Interviewer: What surface does this minibinder cover on the replication restart protein PriB from Vibrio vulnificus? These are the starting sequences.

Target: MTNRMELSGTVVKDPIRSQSPAGISHCRFWLEHRSVVVEADLPRQVFCRMPVVVSGKGSQDITQQIVLGSNIKVSGFVAYQTGRNGVGKLVLHADDIIHI

Binder, 94 residues: GSSYKYYSQEQIDKAYDAAEEIAEEVAKKVAKNGWTLEVKDDPAFGMLDVTLTKDGKKEIYSLPNGYPPDIVEEVKDSKGLKELKQFFLDKANQ

This is the structural model for those sequences.
Amino acid sequence: MTNRMELSGTVVKDPIRSQSPAGISHCRFWLEHRSVVVEADLPRQVFCRMPVVVSGKGSQDITQQIVLGSNIKVSGFVAYQTGRNGVGKLVLHADDIIHI
Amino acid sequence: GSSYKYYSQEQIDKAYDAAEEIAEEVAKKVAKNGWTLEVKDDPAFGMLDVTLTKDGKKEIYSLPNGYPPDIVEEVKDSKGLKELKQFFLDKANQ
């Protein structure tokens, strides 16, 4: 079973840094991606904003240089978690970040 | 994450209500020690943020949406939501 996603883009909001009561650190941000791809032999302009979270004891080290406006490539797994009243989104849980 | 059990929407909603109720109760108690406690939902990330502020210093504690799984996983042998209340009281240095 494979669950691996890679996306590059620009950080478009200030990252939120927090921790759980058990001391698990989190860094959350939004990654805006824009590109042109070929689909069905036609050029298509692509736009998305992806919620990205980095969690665990390594999260501060790999995210410490991320700010609003950072251009980065992130890799990790995707997961969907519903919140109150079934509201939720697909989130990229990143474990690798490359500054572009 | 991937190790959590699947919870029903009813369980998730109850966990939200319980966490918000605890945060509101604690907010009243910590105010006399100069702390402000703020609760904000972050539904895109499936988190409920509890922010403690004193003298401009801010700490954000994130509870996973619905039945906070990482809290439950870490305390399921001995502690529950009542211990979450004590955690925030201890952080505010009553």
């Amino acid at each position: 079973m494979t669950n691996r996603m890679e996306l590059s883009g620009t950080v478009v909001k200030d990252p939120i840094r927090s921790q759980s009561p058990a001391g698990i650190s989190h860094c959350r941000f939004w990654l805006e991606h824009r590109s042109v791809v070929v689909e069905a032999d036609l050029p298509r302009q692509v736009f998305c904003r992806m919620p990205v979270v980095v969690s665990g004891k390594g999260s501060q080290d790999i995210t410490q240089q991320i700010v609003l406006g950072s251009n980065i490539k992130v890799s990790g797994f995707v997961a969907y978690q519903t919140g109150r009243n079934g509201v939720g989104k697909l989130v990229l849980h990143a474990d690798d970040i490359i500054h572009i | 994450g991937s190790s959590y059990k699947y919870y029903s929407q009813e369980q998730i909603d109850k966990a939200y209500d319980a966490a918000e109720e605890i945060a509101e109760e604690v907010a009243k108690k910590v105010a006399k020690n100069g702390w402000t406690l703020e609760v904000k939902d972050d539904p895109a990330f499936g988190m409920l943020d509890v922010t403690l502020t004193k003298d401009g210093k801010k700490e954000i504690y994130s509870l996973p949406n619905g039945y906070p799984p990482d809290i439950v996983e870490e305390v399921k042998d001995s502690k529950g939501l009542k211990e979450l209340k004590q955690f925030f009281l201890d952080k505010a240095n009553q």

Designer: It covers mostly beta strands. The target offers a strand edge at Q19 leading to a loop at P21, a largely hydrophobic patch around W30 and P51 with R28 beside it, and a stretch around R84. The structures and outcomes here all come from computation, with nothing measured in a laboratory.

Interviewer: Round one changes the binder's A to D at position 44, F to D at position 45 and M to I at position 47. What happens?

Designer: A44 rests on the target's W30 and K89, F45 on R28 and the hydrophobic patch, and M47 on H26 and R28. The variant ranks far worse and cannot be placed reliably on the target. Burying carboxylates is probably costly, though no single substitution can be blamed. The starting design remains the baseline.

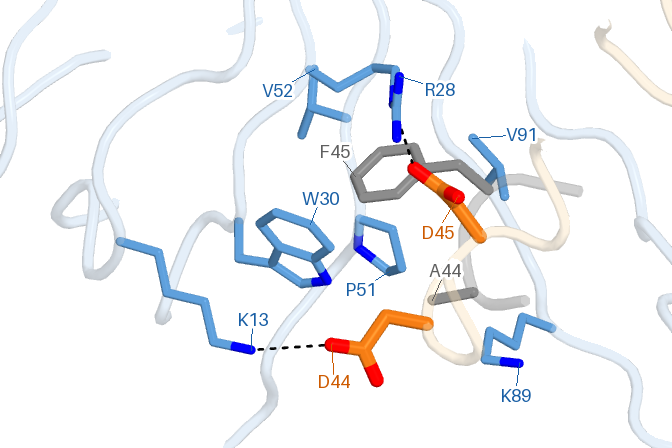
F to D at position 45 and A to D at position 44, with old side chains gray, new ones orange and target residues, including R28, W30 and K89, blue. Dashes in these pictures mark polar contacts in a single prediction; the description keeps to bonds found in a majority of the models.

Interviewer: What about P to E at position 43?

Designer: This loop proline lies against the target's V87. The substitution is predicted to strengthen binding and joins the baseline. Glutamate keeps that contact, while binder D41 gains a salt bridge to target R84, and the binder's F45 backbone and N65 gain hydrogen bonds to target Q81 and S20, respectively. A more flexible, more acidic loop may suit this basic neighborhood.

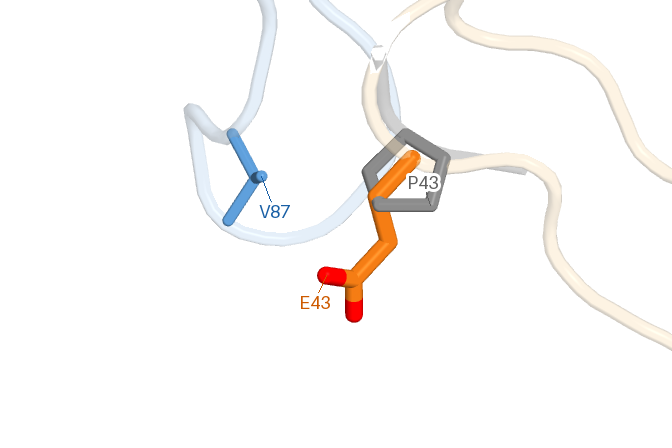
P to E at position 43, beside target V87.

Interviewer: And E to L at position 43, with M to S at position 47?

Designer: E43 touches the target's V87, and M47, on the second strand, covers its H26 and R28. Computed binding goes down sharply, and no dependable binding arrangement emerges. Losing the charge, the methionine's packing or both could be responsible.

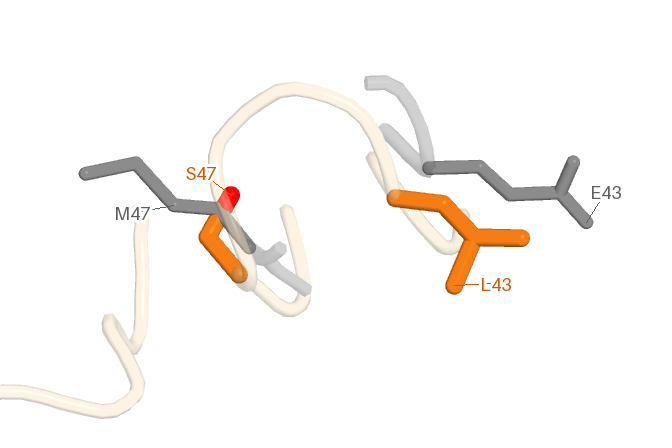
M to S at position 47 and E to L at position 43, with the old binder overlaid on the new pose.

Interviewer: Round four pairs D to N at position 13 with N to S at position 65. How does it compare?

Designer: D13, in the first helix, hydrogen-bonds to the target's N85 backbone, and N65, on the third strand, to its S20 and A22. The ranking is about level, so the baseline stays. N13 keeps its backbone bond and adds further contact with N85, while S65 still bonds to S20 and reaches target I24 and H26. These small polar replacements seem to do similar jobs.

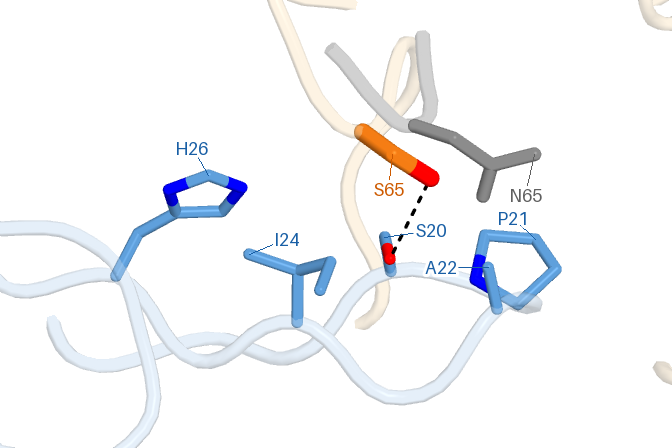
N to S at position 65, near target S20, A22, I24 and H26.

Interviewer: What does D to W at position 42 do?

Designer: D42, on the first strand, forms a salt bridge with the target's R28. Tryptophan is strongly disfavored by the calculation. It lies against target I16 and W30, but that bridge disappears, as does the one from binder D41 to target R84. The added packing apparently cannot replace the charge pairing.

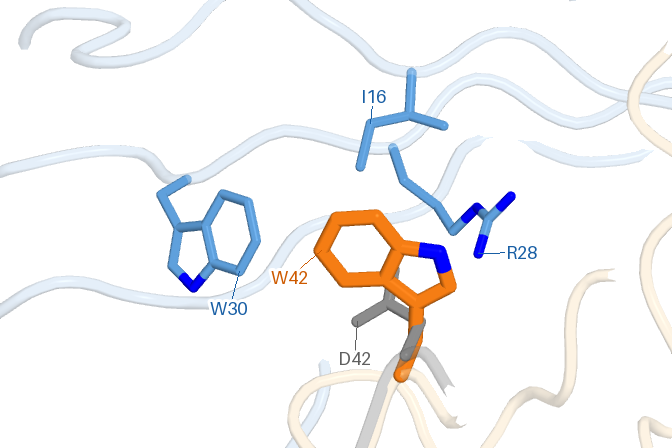
D to W at position 42, with target I16, R28 and W30.

Interviewer: How about E to Y at position 20 and Y to Q at position 61?

Designer: E20, in the first helix, pairs with the target's R84, and Y61, on the third strand, leans on its Q19. This ranks far worse. Both replacements still touch those partners, but R84 loses its salt bridges to binder positions 20 and 41. That is a plausible cause, though removing the ring at 61 may matter too.

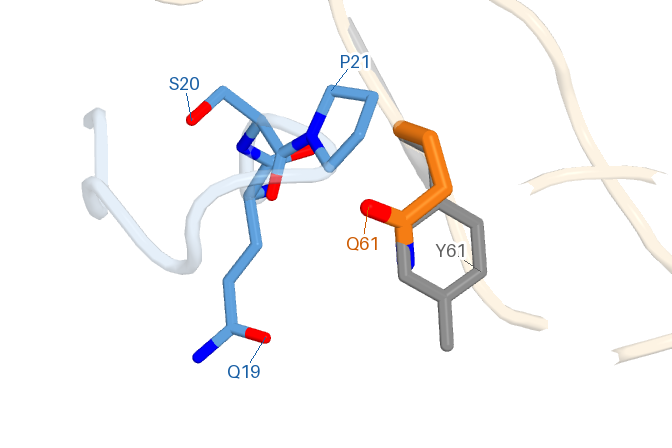
Y to Q at position 61, beside target Q19, S20 and P21.

Interviewer: Round seven brings D to E at position 41 and F to M at position 45. What follows?

Designer: D41 bridges to the target's R84, while F45 contacts its R28, P51, V52, V53 and V91. Computed binding goes down. E41 keeps the salt bridge and adds a bond to the R84 backbone, but M45 reaches only R28 and P51. Poorer coverage of the valines seems the likelier cause, although neither substitution is isolated.

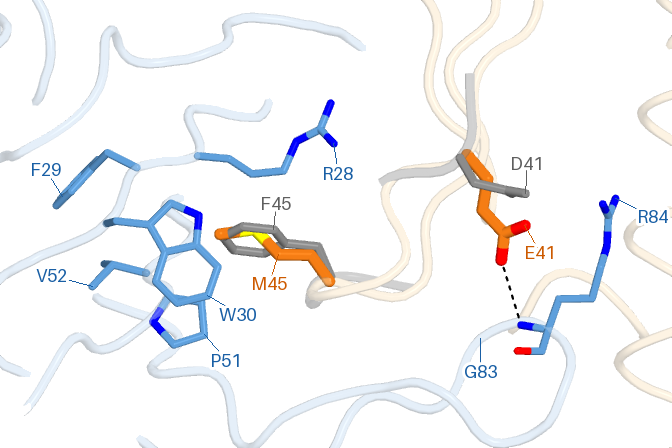
F to M at position 45 and D to E at position 41, near target R28, P51, V52 and R84.

Interviewer: And P to Q at position 68, with F to M at position 87?

Designer: P68, in a loop, only grazes the target's Q81 and T82, while F87, in the third helix, sits against its P21. The pair is predicted to weaken binding greatly. Neither new residue holds a lasting contact with the target. Losing the ring against P21 may hurt, as may loosening the binder's loop.

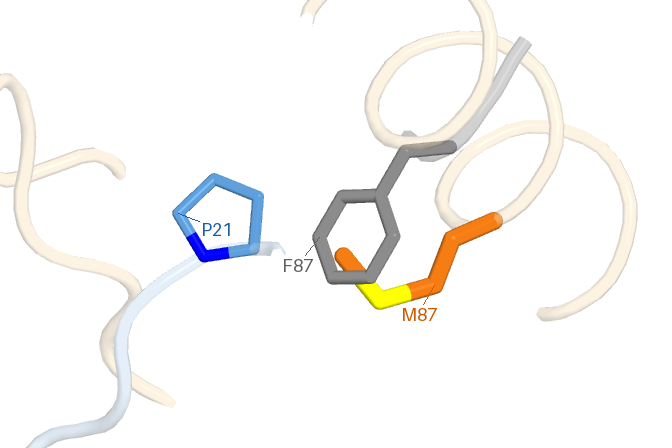
F to M at position 87, with target P21.

Interviewer: What of N to W at position 65?

Designer: N65 hydrogen-bonds to the target's S20 and the backbone of its A22. Tryptophan ranks worse. The residue now bonds to target Q81 and T82, and binder D13 loses its bond to target N85. The bulk probably shifts the binder at a spot better suited to a small polar residue.

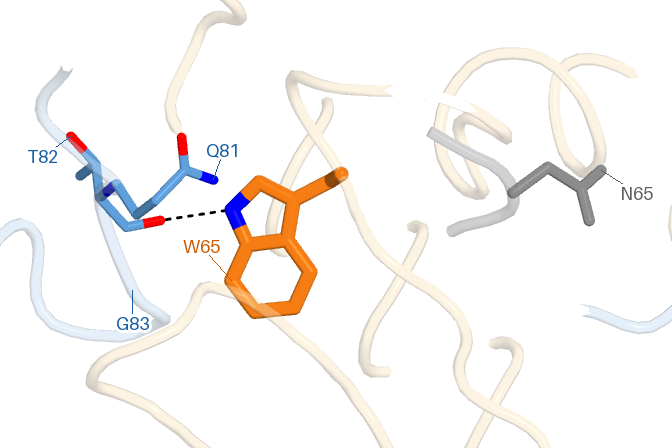
N to W at position 65, near target Q81, T82 and G83, with the old binder overlaid on the new pose.

Interviewer: Round ten combines I to H at position 12, E to Q at position 20 and I to Y at position 60. How does that fare?

Designer: I12 brushes the target's G83, and E20 pairs with its R84. I60 rests on target S18 and joins Q19 backbone to backbone. The combination is heavily disfavored by the calculation, which finds no trustworthy placement. A lost charge or disturbed strand pairing could explain it, but there are no new contacts to judge by.

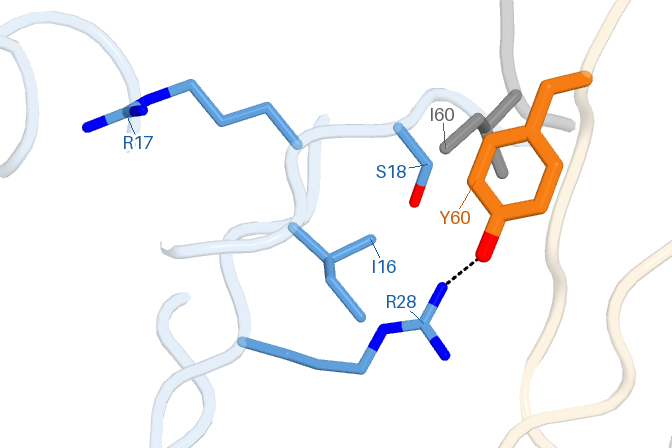
I to Y at position 60, with target I16, R17, S18 and R28.

Interviewer: What about F to V at position 87?

Designer: F87 lies against the target's P21. Computed binding drops steeply. Valine still touches P21, and binder E83 and L84 now do too, but binder M47 loses target H26 and binder N65 loses its bond to target S20. Together with the methionine variant, this suggests that the large ring seats the binder in a way other hydrophobic residues may not.

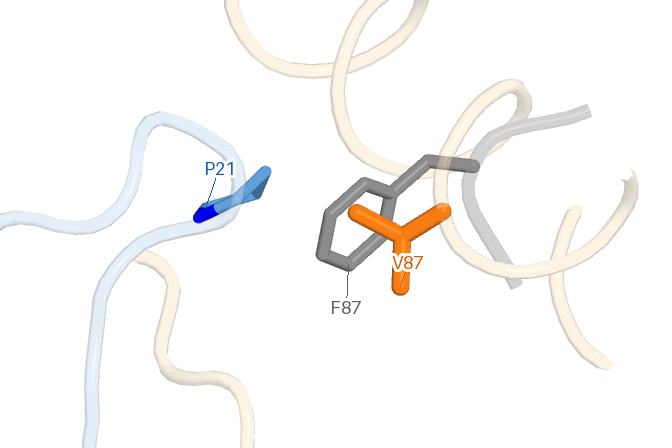
F to V at position 87, beside target P21.

Interviewer: And Y to Q at position 16, E to F at position 43 and N to F at position 65?

Designer: Y16 covers the target's G83 and R84, E43 its V87, and N65 its S20 and A22. The set is predicted to weaken binding. Q16 still contacts R84 and F43 still meets V87, but F65 merely skims target T82. That fits the tryptophan result at 65, though the other substitutions may contribute.

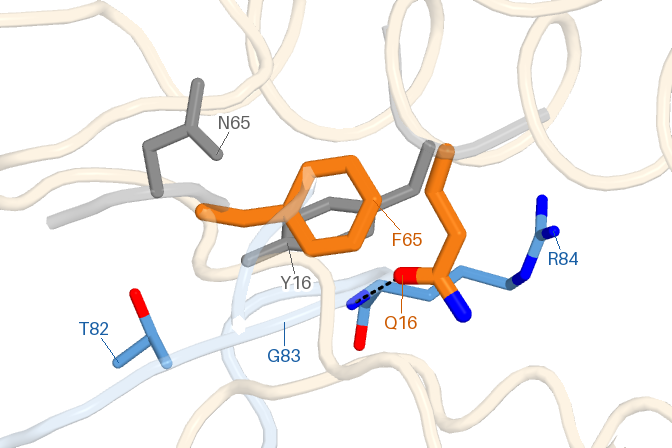
N to F at position 65 and Y to Q at position 16, near target T82, G83 and R84, with the old binder overlaid on the new pose.

Interviewer: Round thirteen has G to N at position 66, D to N at position 70 and L to K at position 81. What happens?

Designer: None of the old residues, in a loop and the third helix, touches the target consistently. The variant ranks better and becomes the baseline. N66 meets target Q81, while N70 and K81 make no regular contact. Binder N65 trades its bond to target S20 for the T82 backbone, and binder Y67 and P69 settle on target H26 and A22, respectively. The loop may fit more closely, but the credit belongs to the set.

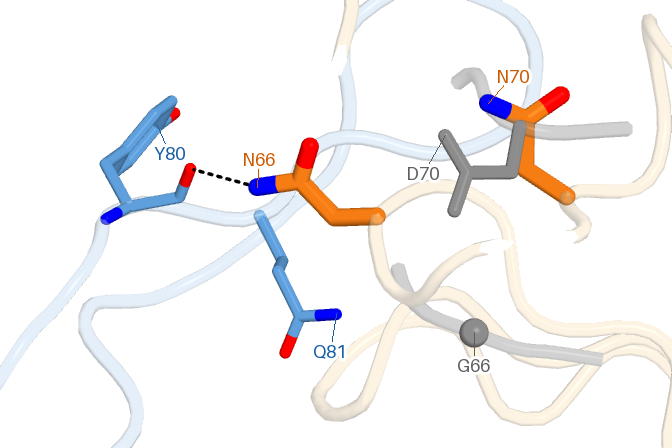
G to N at position 66 and D to N at position 70, with target Y80 and Q81 and the old binder overlaid on the new pose.

Interviewer: How about K to E at position 28 with E to Y at position 74?

Designer: The binder's K28, in the first helix, has no stable partner on the target, while E74, in the second, touches target P21. The pair is favored by the calculation, and both enter the baseline. Y74 keeps the P21 contact and hydrogen-bonds to the target's A22 backbone. Tyrosine offers the more visible explanation, but E28 could help indirectly despite making no lasting contact.

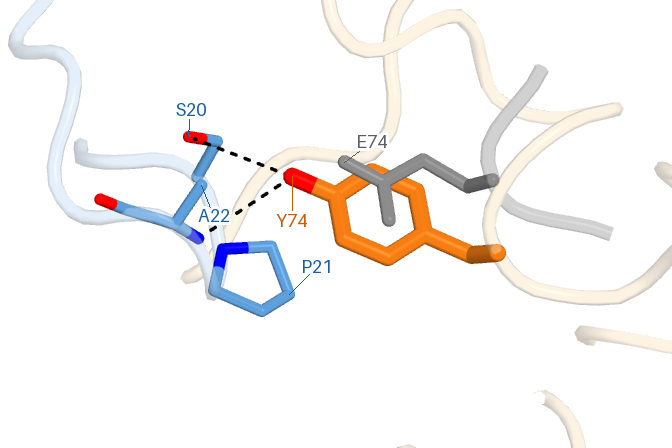
E to Y at position 74, beside target S20, P21 and A22.

Interviewer: What does N to I at position 66 do?

Designer: In this baseline, N66 only brushes the target's Y80, Q81 and T82. Computed binding is essentially unchanged, so asparagine stays. Isoleucine lies against target V53 and Q81, but that extra packing appears to bring no net benefit.

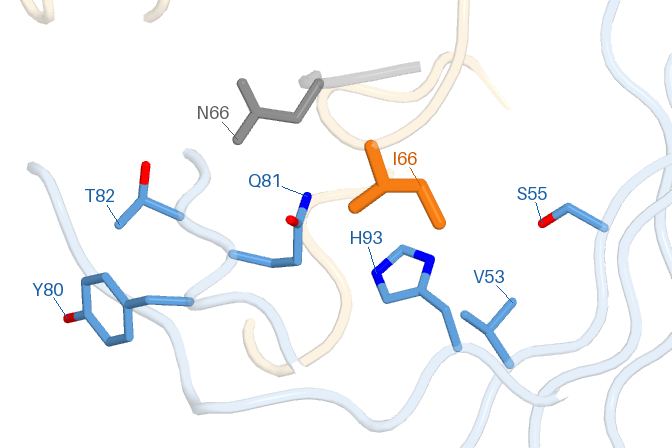
N to I at position 66, near target V53, Y80, Q81 and T82.

Interviewer: And Y to F at position 74?

Designer: Y74 rests on the target's P21 and bonds to its A22 backbone. The two rank about equally, and tyrosine stays. Phenylalanine keeps the packing without the hydrogen bond, suggesting that the hydroxyl adds little.

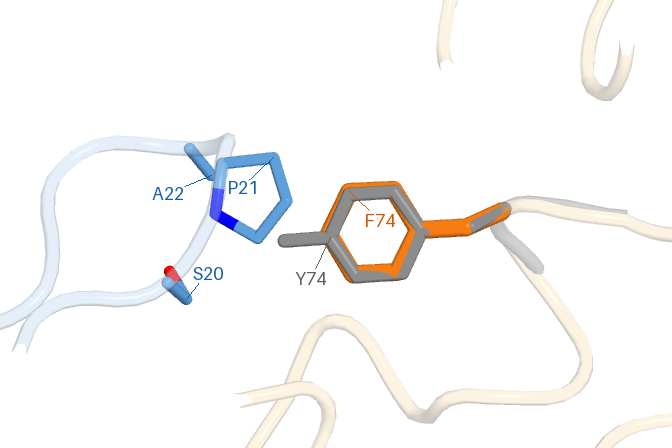
Y to F at position 74, beside target S20, P21 and A22.

Interviewer: Which design is best overall?

Designer: The one from round fourteen: GSSYKYYSQEQIDKAYDAAEEIAEEVAEKVAKNGWTLEVKDDEAFGMLDVTLTKDGKKEIYSLPNNYPPNIVEYVKDSKGKKELKQFFLDKANQ

It carries K to E at position 28, P to E at position 43, G to N at position 66, D to N at position 70, E to Y at position 74 and L to K at position 81. It ranks far better than the start, and its interface is predicted with confidence.

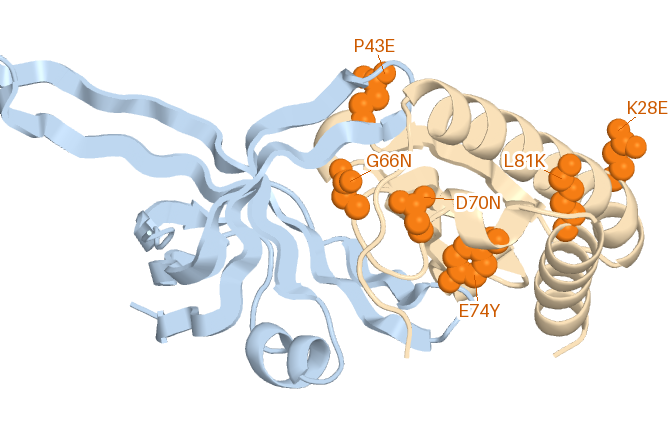
The final complex, with the target pale blue, the binder pale orange and side chains that differ from the start as orange spheres.

Interviewer: So what does this target want from a binder?

Designer: The predictions favor acidic residues facing its arginines: binder D42 and D49 at target R28, and binder D17 and E20 at target R84, although only D42 is changed on its own. They favor phenylalanine at binder position 45 on the hydrophobic patch, with glutamate at 43, and the best design keeps A44, M47 and the backbone pairing of I60 and S62 with target Q19.

Around the target's P21, they favor phenylalanine at binder position 87 and accept either tyrosine or phenylalanine at 74. Binder position 65 does best small and polar, while 66 takes asparagine or isoleucine.

They disfavor shrinking position 87, adding bulk at 65 and trading the salt bridge at 42 for hydrophobic packing. With less certainty, because those substitutions come in groups, they also argue against removing the charge at 20 or placing acids at 44 and 45.